The target is a DUF4160 domain-containing protein from Bacteria, 76 residues long in the form modelled here, and it may be a single domain of a larger protein. DUF marks a domain family of unknown function.

Target sequence: MTRLHHNRNWKIEVFGREHGIPHFHLRWPDGRASIAIETLEVIIGNPPTIIIAEAREWAEINRERLWSAWHELNRR

The site considered here combines a helical face with neighbouring loops. The helical part supplies R63, E64, W67, S68 and H71, a mixture of charge, aromatic surface and polarity. The loops supply G20, I21 and P22, then E38, T39, E41, V42 and I43, and finally R76 at the C-terminus. The binder is a nanobody of 120 residues, numbered sequentially along the chain and not by an antibody scheme.

Starting nanobody sequence: QVQLQESGGGLVQAGGSLRLSCAASGSTFSFNQMGWYRQAPGKQRELVAHSYLKGYAYYADSVKGRFTISRDNAKNTVYLQMNSLKPEDTAVYYCNAALYSPNFEETEYWGQGTQVTVSS

Folding the sequences together gives this model.
Amino acid sequence: MTRLHHNRNWKIEVFGREHGIPHFHLRWPDGRASIAIETLEVIIGNPPTIIIAEAREWAEINRERLWSAWHELNRR
Amino acid sequence: QVQLQESGGGLVQAGGSLRLSCAASGSTFSFNQMGWYRQAPGKQRELVAHSYLKGYAYYADSVKGRFTISRDNAKNTVYLQMNSLKPEDTAVYYCNAALYSPNFEETEYWGQGTQVTVSS
Repeated sequence: MTRLHHNRNWKIEVFGREHGIPHFHLRWPDGRASIAIETLEVIIGNPPTIIIAEAREWAEINRERLWSAWHELNRR
Repeated sequence: QVQLQESGGGLVQAGGSLRLSCAASGSTFSFNQMGWYRQAPGKQRELVAHSYLKGYAYYADSVKGRFTISRDNAKNTVYLQMNSLKPEDTAVYYCNAALYSPNFEETEYWGQGTQVTVSS
């Protein structure tokens, strides 16, 4: 697992040994979600509107970091 | 029903180029991921490159700068342009495609492979 970003309200992590569409995990105090790296769509979970909006803004800027972490941790 | 058909393999001298193609038939949808793997005798199969639906491409370190993956989503076809070929690139090259369902489930398809032989 690699933590790519955090603040007091939420964090973004990429896990190894995952399968399915390339994705990252968005965590906040009351829950978590899986977000597709390519589309930034929510796959699993129901993040609050403010949290997913902020996470998407970060992810747009850091798309290459997310892709790199995915391939490094989920190498074939 | 879905079938992947590779073409473009063959024998080439070191320093040469080849272009592999892989066409998917039996599908009316675009795959989330298409790519190439290779397996040399006595070695494990390894990822060479992935192309994702919106254009992101991943390359293994051993081929970066020499190989270029591209895809034509309208034709469900992926290409691998292989330049500056080395004897170490000799392998059977396999086409791979993946479709992910809304429920985070994955369906994966494989071609039969095409031989690439690079002579010194």

All structures discussed are computed models, and each statement about binding is a prediction that rests on how the modelled interface scores, not on a measurement. The starting design has no dependable modelled placement on the target, so its contacts cannot be read.

The first variant combines Q33M in CDR1 with F104Y in CDR3. What Q33 and F104 touch beforehand is unknown. Predicted affinity increases greatly, and both mutations enter the template. The binder's Y104 now lies against the target's I21 and I43, while M33 only grazes R76. Tyrosine keeps the aromatic ring of phenylalanine and adds a hydroxyl, which may suit this mixed surface, though the pair is not separated.

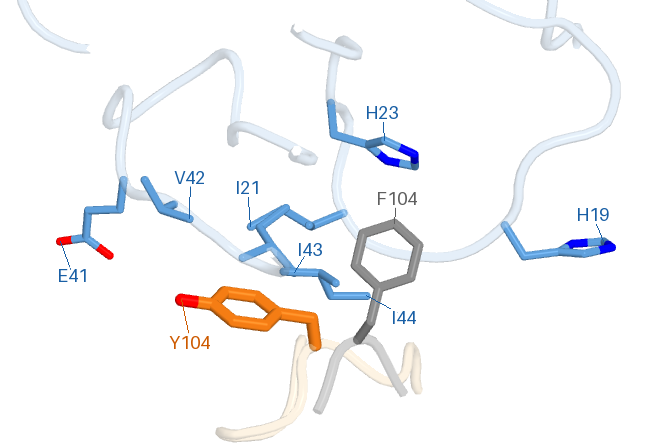
F104Y, with the old side chain in gray, the new one in orange and target residues, including I21, E41 and I43, in blue. Here and below, any dashes link polar atoms that lie close in one sampled model; the text goes by what most predictions agree on, which may be fewer bonds.

The CDR3 pair A98M + L99R alters two neighbours that have no lasting contact with the target in the template. The variant is expected to be a weaker binder, and the template stands. Neither M98 nor R99 gains a steady contact, although the binder's E106 now hydrogen-bonds to the backbone of the target's G20. The contacts do not explain the decline.

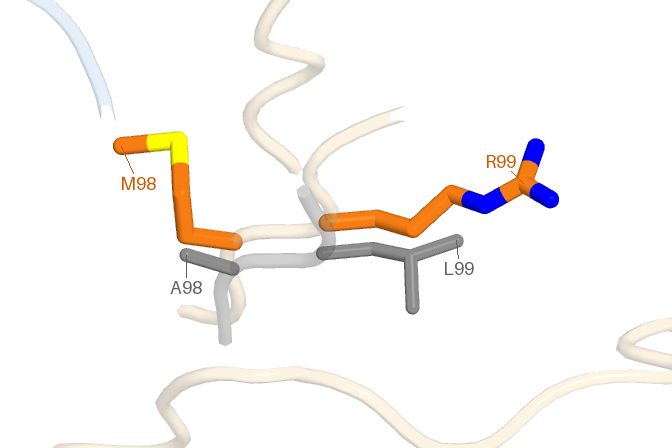
A98M and L99R in CDR3, where no target residue lies close enough to be drawn.

E106V, also in CDR3, replaces an acidic residue that forms a salt bridge with the target's R76. The mutation is expected to enhance affinity, and V106 joins the template. Valine packs against the target's G20 and I21 in place of the salt bridge, while the binder's Y100 loses its contacts with G20 and P22. A small apolar side chain probably matches I21 better than a charged one does.

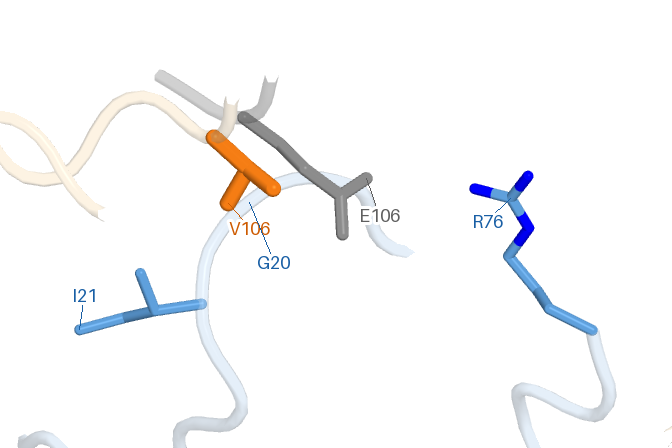
E106V beside the target's G20, I21 and R76.

Y56V + V106L joins a CDR2 change to a CDR3 change. In the template, Y56 packs on the target's W67 and V106 on G20 and I21. By the model, this variant is much less likely to bind, so the template is kept. No trustworthy placement emerges from which to read new contacts. Valine has no aromatic ring to set against W67, which may contribute, but the effect of V106L cannot be told apart.

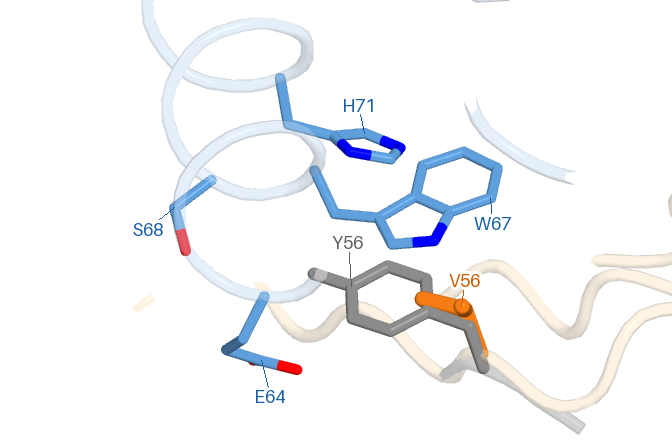
Y56V near the target's W67, S68 and H71, with the variant laid onto the template's pose.

Y56L + V106I + E108D touches three contact positions: Y56 on the target's W67, V106 on G20 and I21, and E108 in a salt bridge with R76. Predicted affinity decreases sharply, and none of the three is carried forward. The contacts of L56, I106 and D108 remain unresolved. Aspartate keeps the charge of glutamate but is shorter, so it may reach R76 less well; the other two mutations could matter as much.

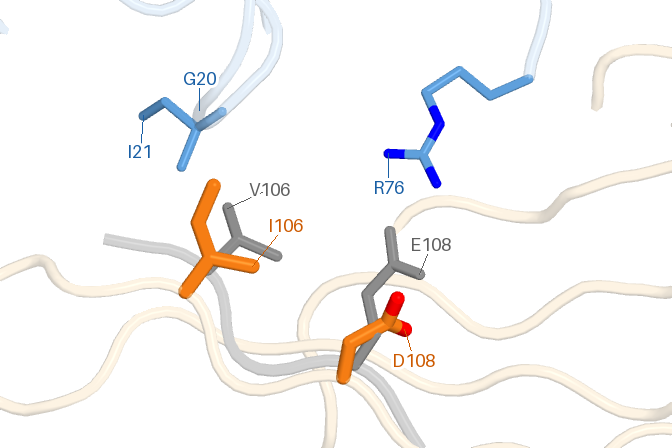
V106I and E108D near the target's G20, I21 and R76, with the variant laid onto the template's pose.

Y100M is a single mutation in CDR3, at a tyrosine that packs on the target's I21. It is expected to hurt binding badly, and Y100 stays. The model gives no reliable position for M100. Since nothing else changes, the loss belongs to this substitution, and the missing aromatic ring is a plausible cause.

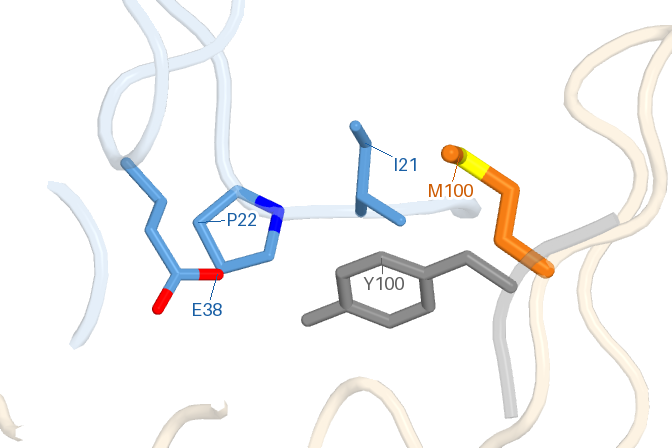
Y100M near the target's I21, P22 and E38.

K54L + Y56D + A98M spans CDR2 and CDR3. K54 makes a hydrogen bond to the target's E38 through its own backbone and also packs on that residue; Y56 packs on W67; A98 has no steady contact. The variant is expected to be a far weaker binder, leaving the template unchanged. The binder shifts on the target, and L54, D56 and M98 all lack stable contacts. The loss of the CDR2 contacts fits the decline, but the responsible mutation is not isolated.

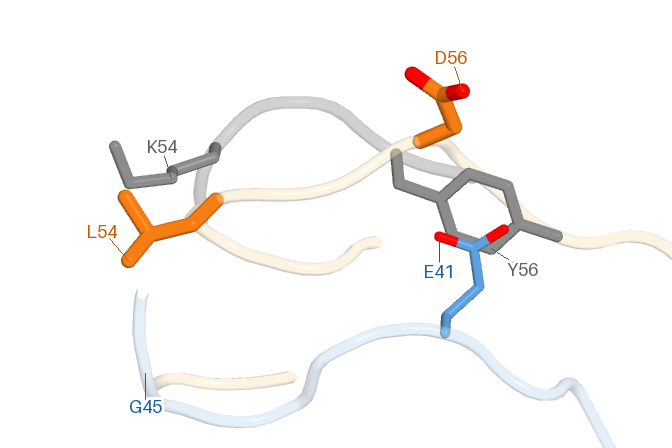
K54L and Y56D near the target's E41 and G45, with the earlier binder laid onto the variant's pose.

S30I + K54L + A57I places three aliphatic residues in CDR1 and CDR2. Only K54 has a steady contact beforehand, the backbone hydrogen bond to the target's E38 together with packing on it. The variant is more likely to bind, by the model, and all three mutations enter the template. L54 retains both contacts with E38, as a bond made by the backbone can survive a change of side chain. I30 and I57 still touch nothing steadily, so the contacts leave the gain unexplained.

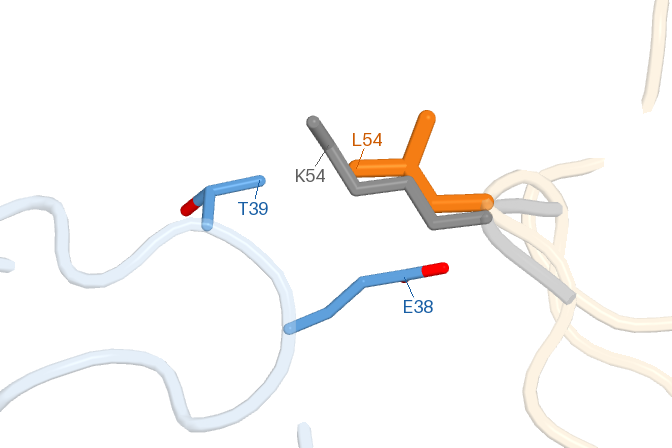
K54L beside the target's E38 and T39.

Y56D + A98M + L99R again changes CDR2 and CDR3 together. Y56 packs on the target's W67, while A98 and L99 have no steady contact. Predicted affinity increases, and the template takes up all three. D56 forms a salt bridge with the target's R63 and a hydrogen bond to W67, and still packs on W67. M98 lightly meets R76; R99 stays without a steady contact. Elsewhere, the binder's R45 hydrogen-bonds to the backbone of R76, and L47 and H50 pack on H71. The opposite charges of D56 and R63 offer a likely reason, though credit remains shared.

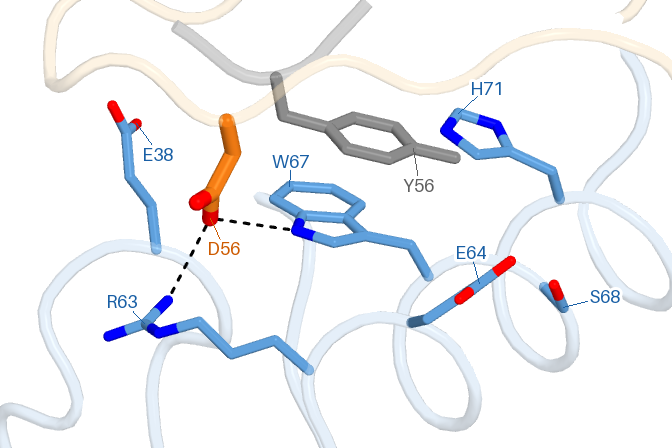
Y56D near the target's R63, W67 and H71.

L53F + Y58W + Y104P alters two CDR2 positions and one in CDR3. L53 hydrogen-bonds to the target's E38 through its backbone, and Y58 packs on W67, S68 and H71. Y104 packs on I21, E41 and I43, shares a backbone-to-backbone hydrogen bond with I21 and has another hydrogen bond to E41. Predicted affinity falls steeply, and the template holds. F53 and W58 preserve the listed contacts of their predecessors, but P104 keeps only the packing on I43. Proline has no polar side chain and restricts backbone hydrogen bonding, so it is the likeliest source of the loss, though not a proven one.

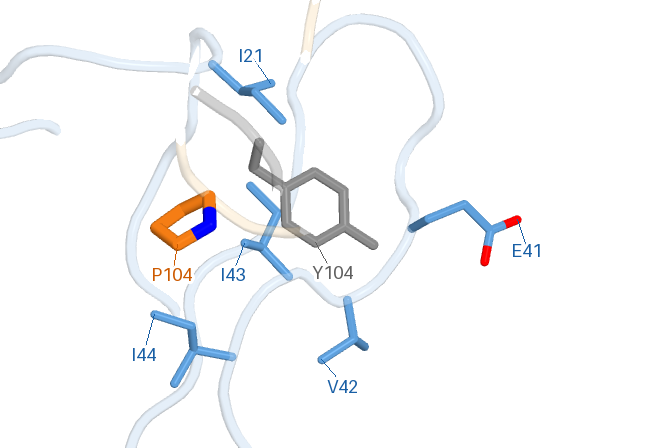
Y104P near the target's I21, E41 and I43.

With L53Y + D56F, both mutations fall in CDR2. L53 offers its backbone hydrogen bond to the target's E38; D56 holds the salt bridge with R63 and both contacts with W67. The pair is expected to reduce affinity, and neither is adopted. Y53 retains the bond to E38, whereas F56 packs on W67 and H71 without the salt bridge or hydrogen bond. An uncharged phenylalanine cannot replace the charge pairing with R63, which probably outweighs its added aromatic contact.

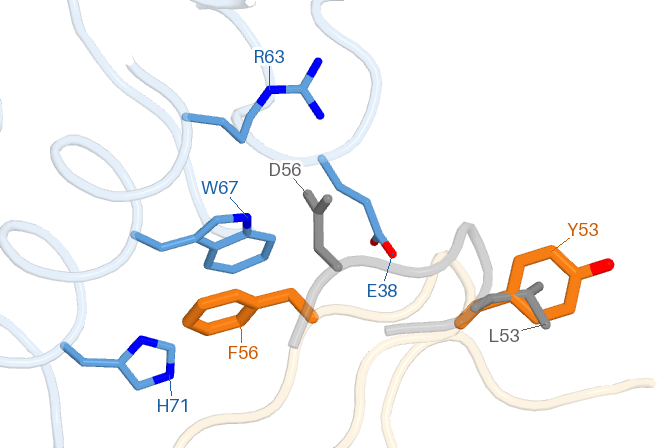
L53Y and D56F near the target's E38, R63, W67 and H71.

Y52H + Y58H + Y104K replaces three tyrosines. Y52 packs on the target's E38 and W67 and hydrogen-bonds to H71; Y58 covers W67, S68 and H71; Y104 bonds to I21 and E41 and packs on I21, E41 and I43. By the model, binding becomes much less likely, and the tyrosines remain. No contacts can be assigned with confidence. Losing three broad side chains that combine a ring with a hydroxyl may be too costly, but their shares cannot be separated.

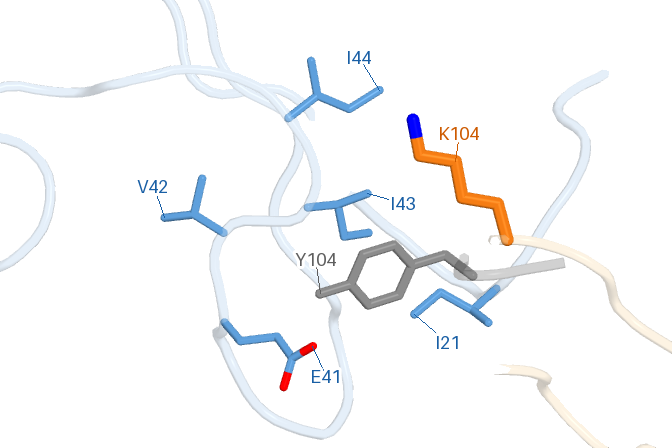
Y104K near the target's I21, E41 and I43, with the variant laid onto the template's pose.

Y52F + G55L makes a subtle change beside a bulky one in CDR2. Y52 has its packing on the target's E38 and W67 and its hydrogen bond to H71, while G55 only brushes E38. The variant is expected to be a much weaker binder, so both original residues stay. Its placement is too uncertain for contacts to be read. Phenylalanine lacks the hydroxyl of tyrosine and so cannot keep the side-chain hydrogen bond to H71, although the bulk of L55 may be equally to blame.

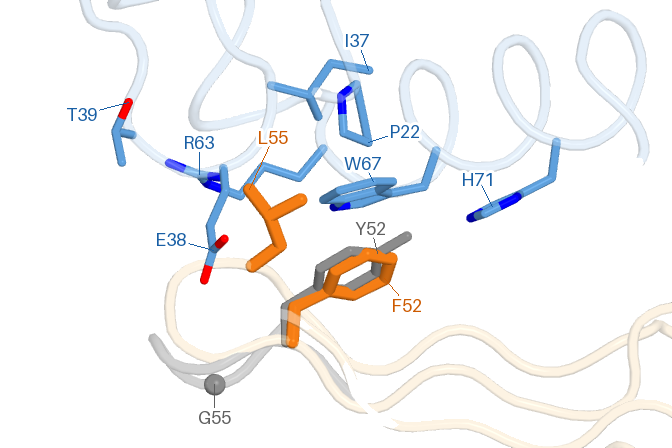
Y52F and G55L near the target's E38, W67 and H71, with the variant laid onto the template's pose.

Y52A + Y100A trims one tyrosine in CDR2 and another in CDR3. The first contacts the target's E38, W67 and H71, the second I21. A severe drop in affinity is predicted, and neither alanine is retained. The model finds no convincing arrangement for either. Alanine is too small to replace the surface a tyrosine covers, which fits the result without dividing it between the two positions.

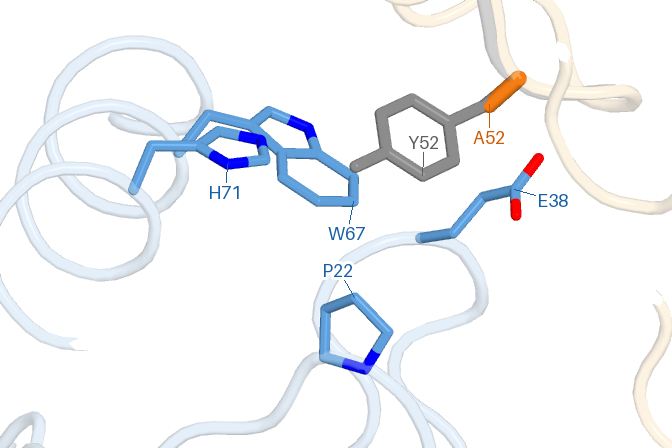
Y52A near the target's P22, E38, W67 and H71, with the variant laid onto the template's pose.

D56E tests a single CDR2 position while preserving its negative charge. D56 has its salt bridge with the target's R63 and its hydrogen bond to and packing on W67. The mutation is expected to hurt affinity strongly, and aspartate is kept. E56 retains only the packing on W67; the binder shifts, and its R45 loses the bond to the backbone of R76. The longer side chain of glutamate may not fit where aspartate does.

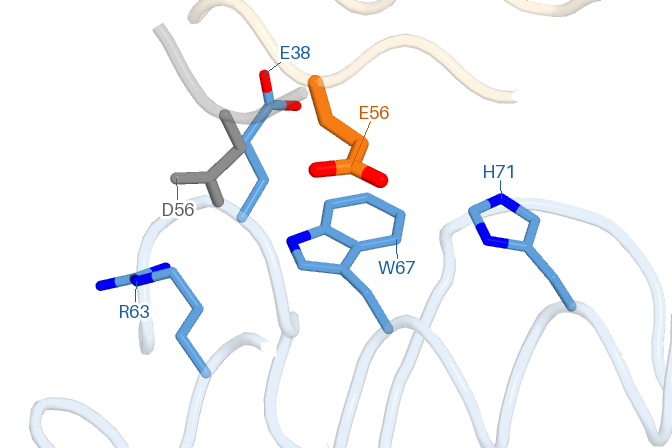
D56E near the target's R63, W67 and H71.

L53I + L54F changes adjacent CDR2 residues that both hydrogen-bond through their backbones to the target's E38; L54 also packs there. Affinity is predicted to fall by a wide margin, and both leucines stay. No firm contacts are available for I53 or F54. Altered side-chain shape may disturb this stretch of backbone, but the model does not show how.

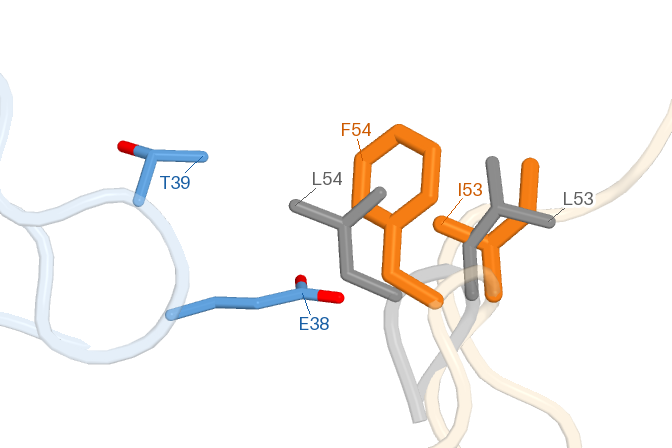
L53I and L54F near the target's E38 and T39, with the variant laid onto the template's pose.

Y52S + Y104P + E108K alters three contact residues at once: Y52 on the target's E38, W67 and H71, Y104 on I21, E41 and I43, and E108 in its salt bridge with R76. The model expects far poorer binding, and the template is unchanged. It cannot place the variant securely. Lysine would set a positive charge against the positive R76, one probable penalty among three changes.

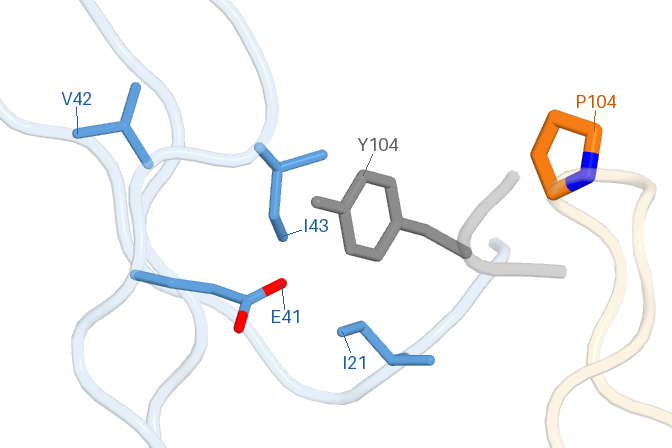
Y104P near the target's I21, E41 and I43, with the variant laid onto the template's pose.

E108L alters only the CDR3 glutamate that forms the salt bridge with the target's R76. It is expected to be a much weaker binder, and E108 remains. No dependable contacts replace the lost ones. Leucine carries no charge to pair with R76, the simplest explanation for a loss that this mutation alone produces.

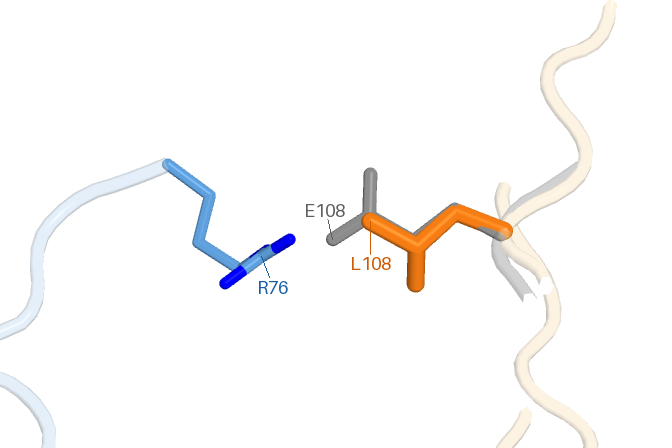
E108L near the target's R76, with the variant laid onto the template's pose.

The best design overall is therefore the template formed when Y56D + A98M + L99R joins the earlier gains. Relative to the start, it carries S30I, Q33M, K54L, Y56D, A57I, A98M, L99R, F104Y and E106V, and its predicted affinity is far higher.

Final nanobody sequence: QVQLQESGGGLVQAGGSLRLSCAASGSTFIFNMMGWYRQAPGKQRELVAHSYLLGDIYYADSVKGRFTISRDNAKNTVYLQMNSLKPEDTAVYYCNAMRYSPNYEVTEYWGQGTQVTVSS

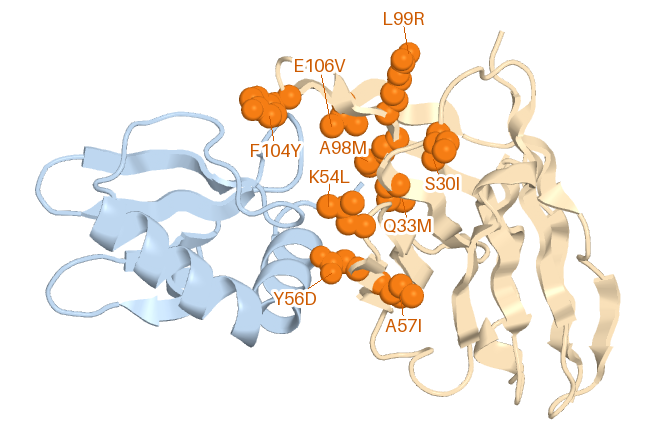
The whole modelled complex, with the target in pale blue, the binder in pale orange and the side chains that differ from the start as orange spheres.

Taken together, the predictions favor a binder that meets this target with two loops of different character. In CDR2, position 56 favors a short acidic side chain facing R63 and W67. Glutamate fails there on its own, and valine, leucine and phenylalanine fail in company; even aspartate depends on its surroundings, since one earlier combination containing it does poorly. Positions 52 and 58 favor tyrosine against W67 and H71, although every replacement is tested alongside others. Leucines at 53 and 54 accompany backbone hydrogen bonds to E38, and their replacement is best approached with caution.

In CDR3, the clearest single results favor tyrosine at 100, against I21, and glutamate at 108, paired with R76. Valine at 106 is predicted to be better than glutamate beside G20 and I21, while the larger leucine and isoleucine appear only in unsuccessful combinations. Tyrosine at 104 joins packing on I21 and I43 with hydrogen bonds to I21 and E41; proline and lysine look unfavorable there, again in mixed variants. The main things to avoid are losing the acidic partners of R63 and R76, and trimming the tyrosines that cover the apolar and aromatic surface. The benefits of the changes at 30, 33, 57, 98 and 99 remain unassigned, because their contacts are weak or absent and none is tested alone.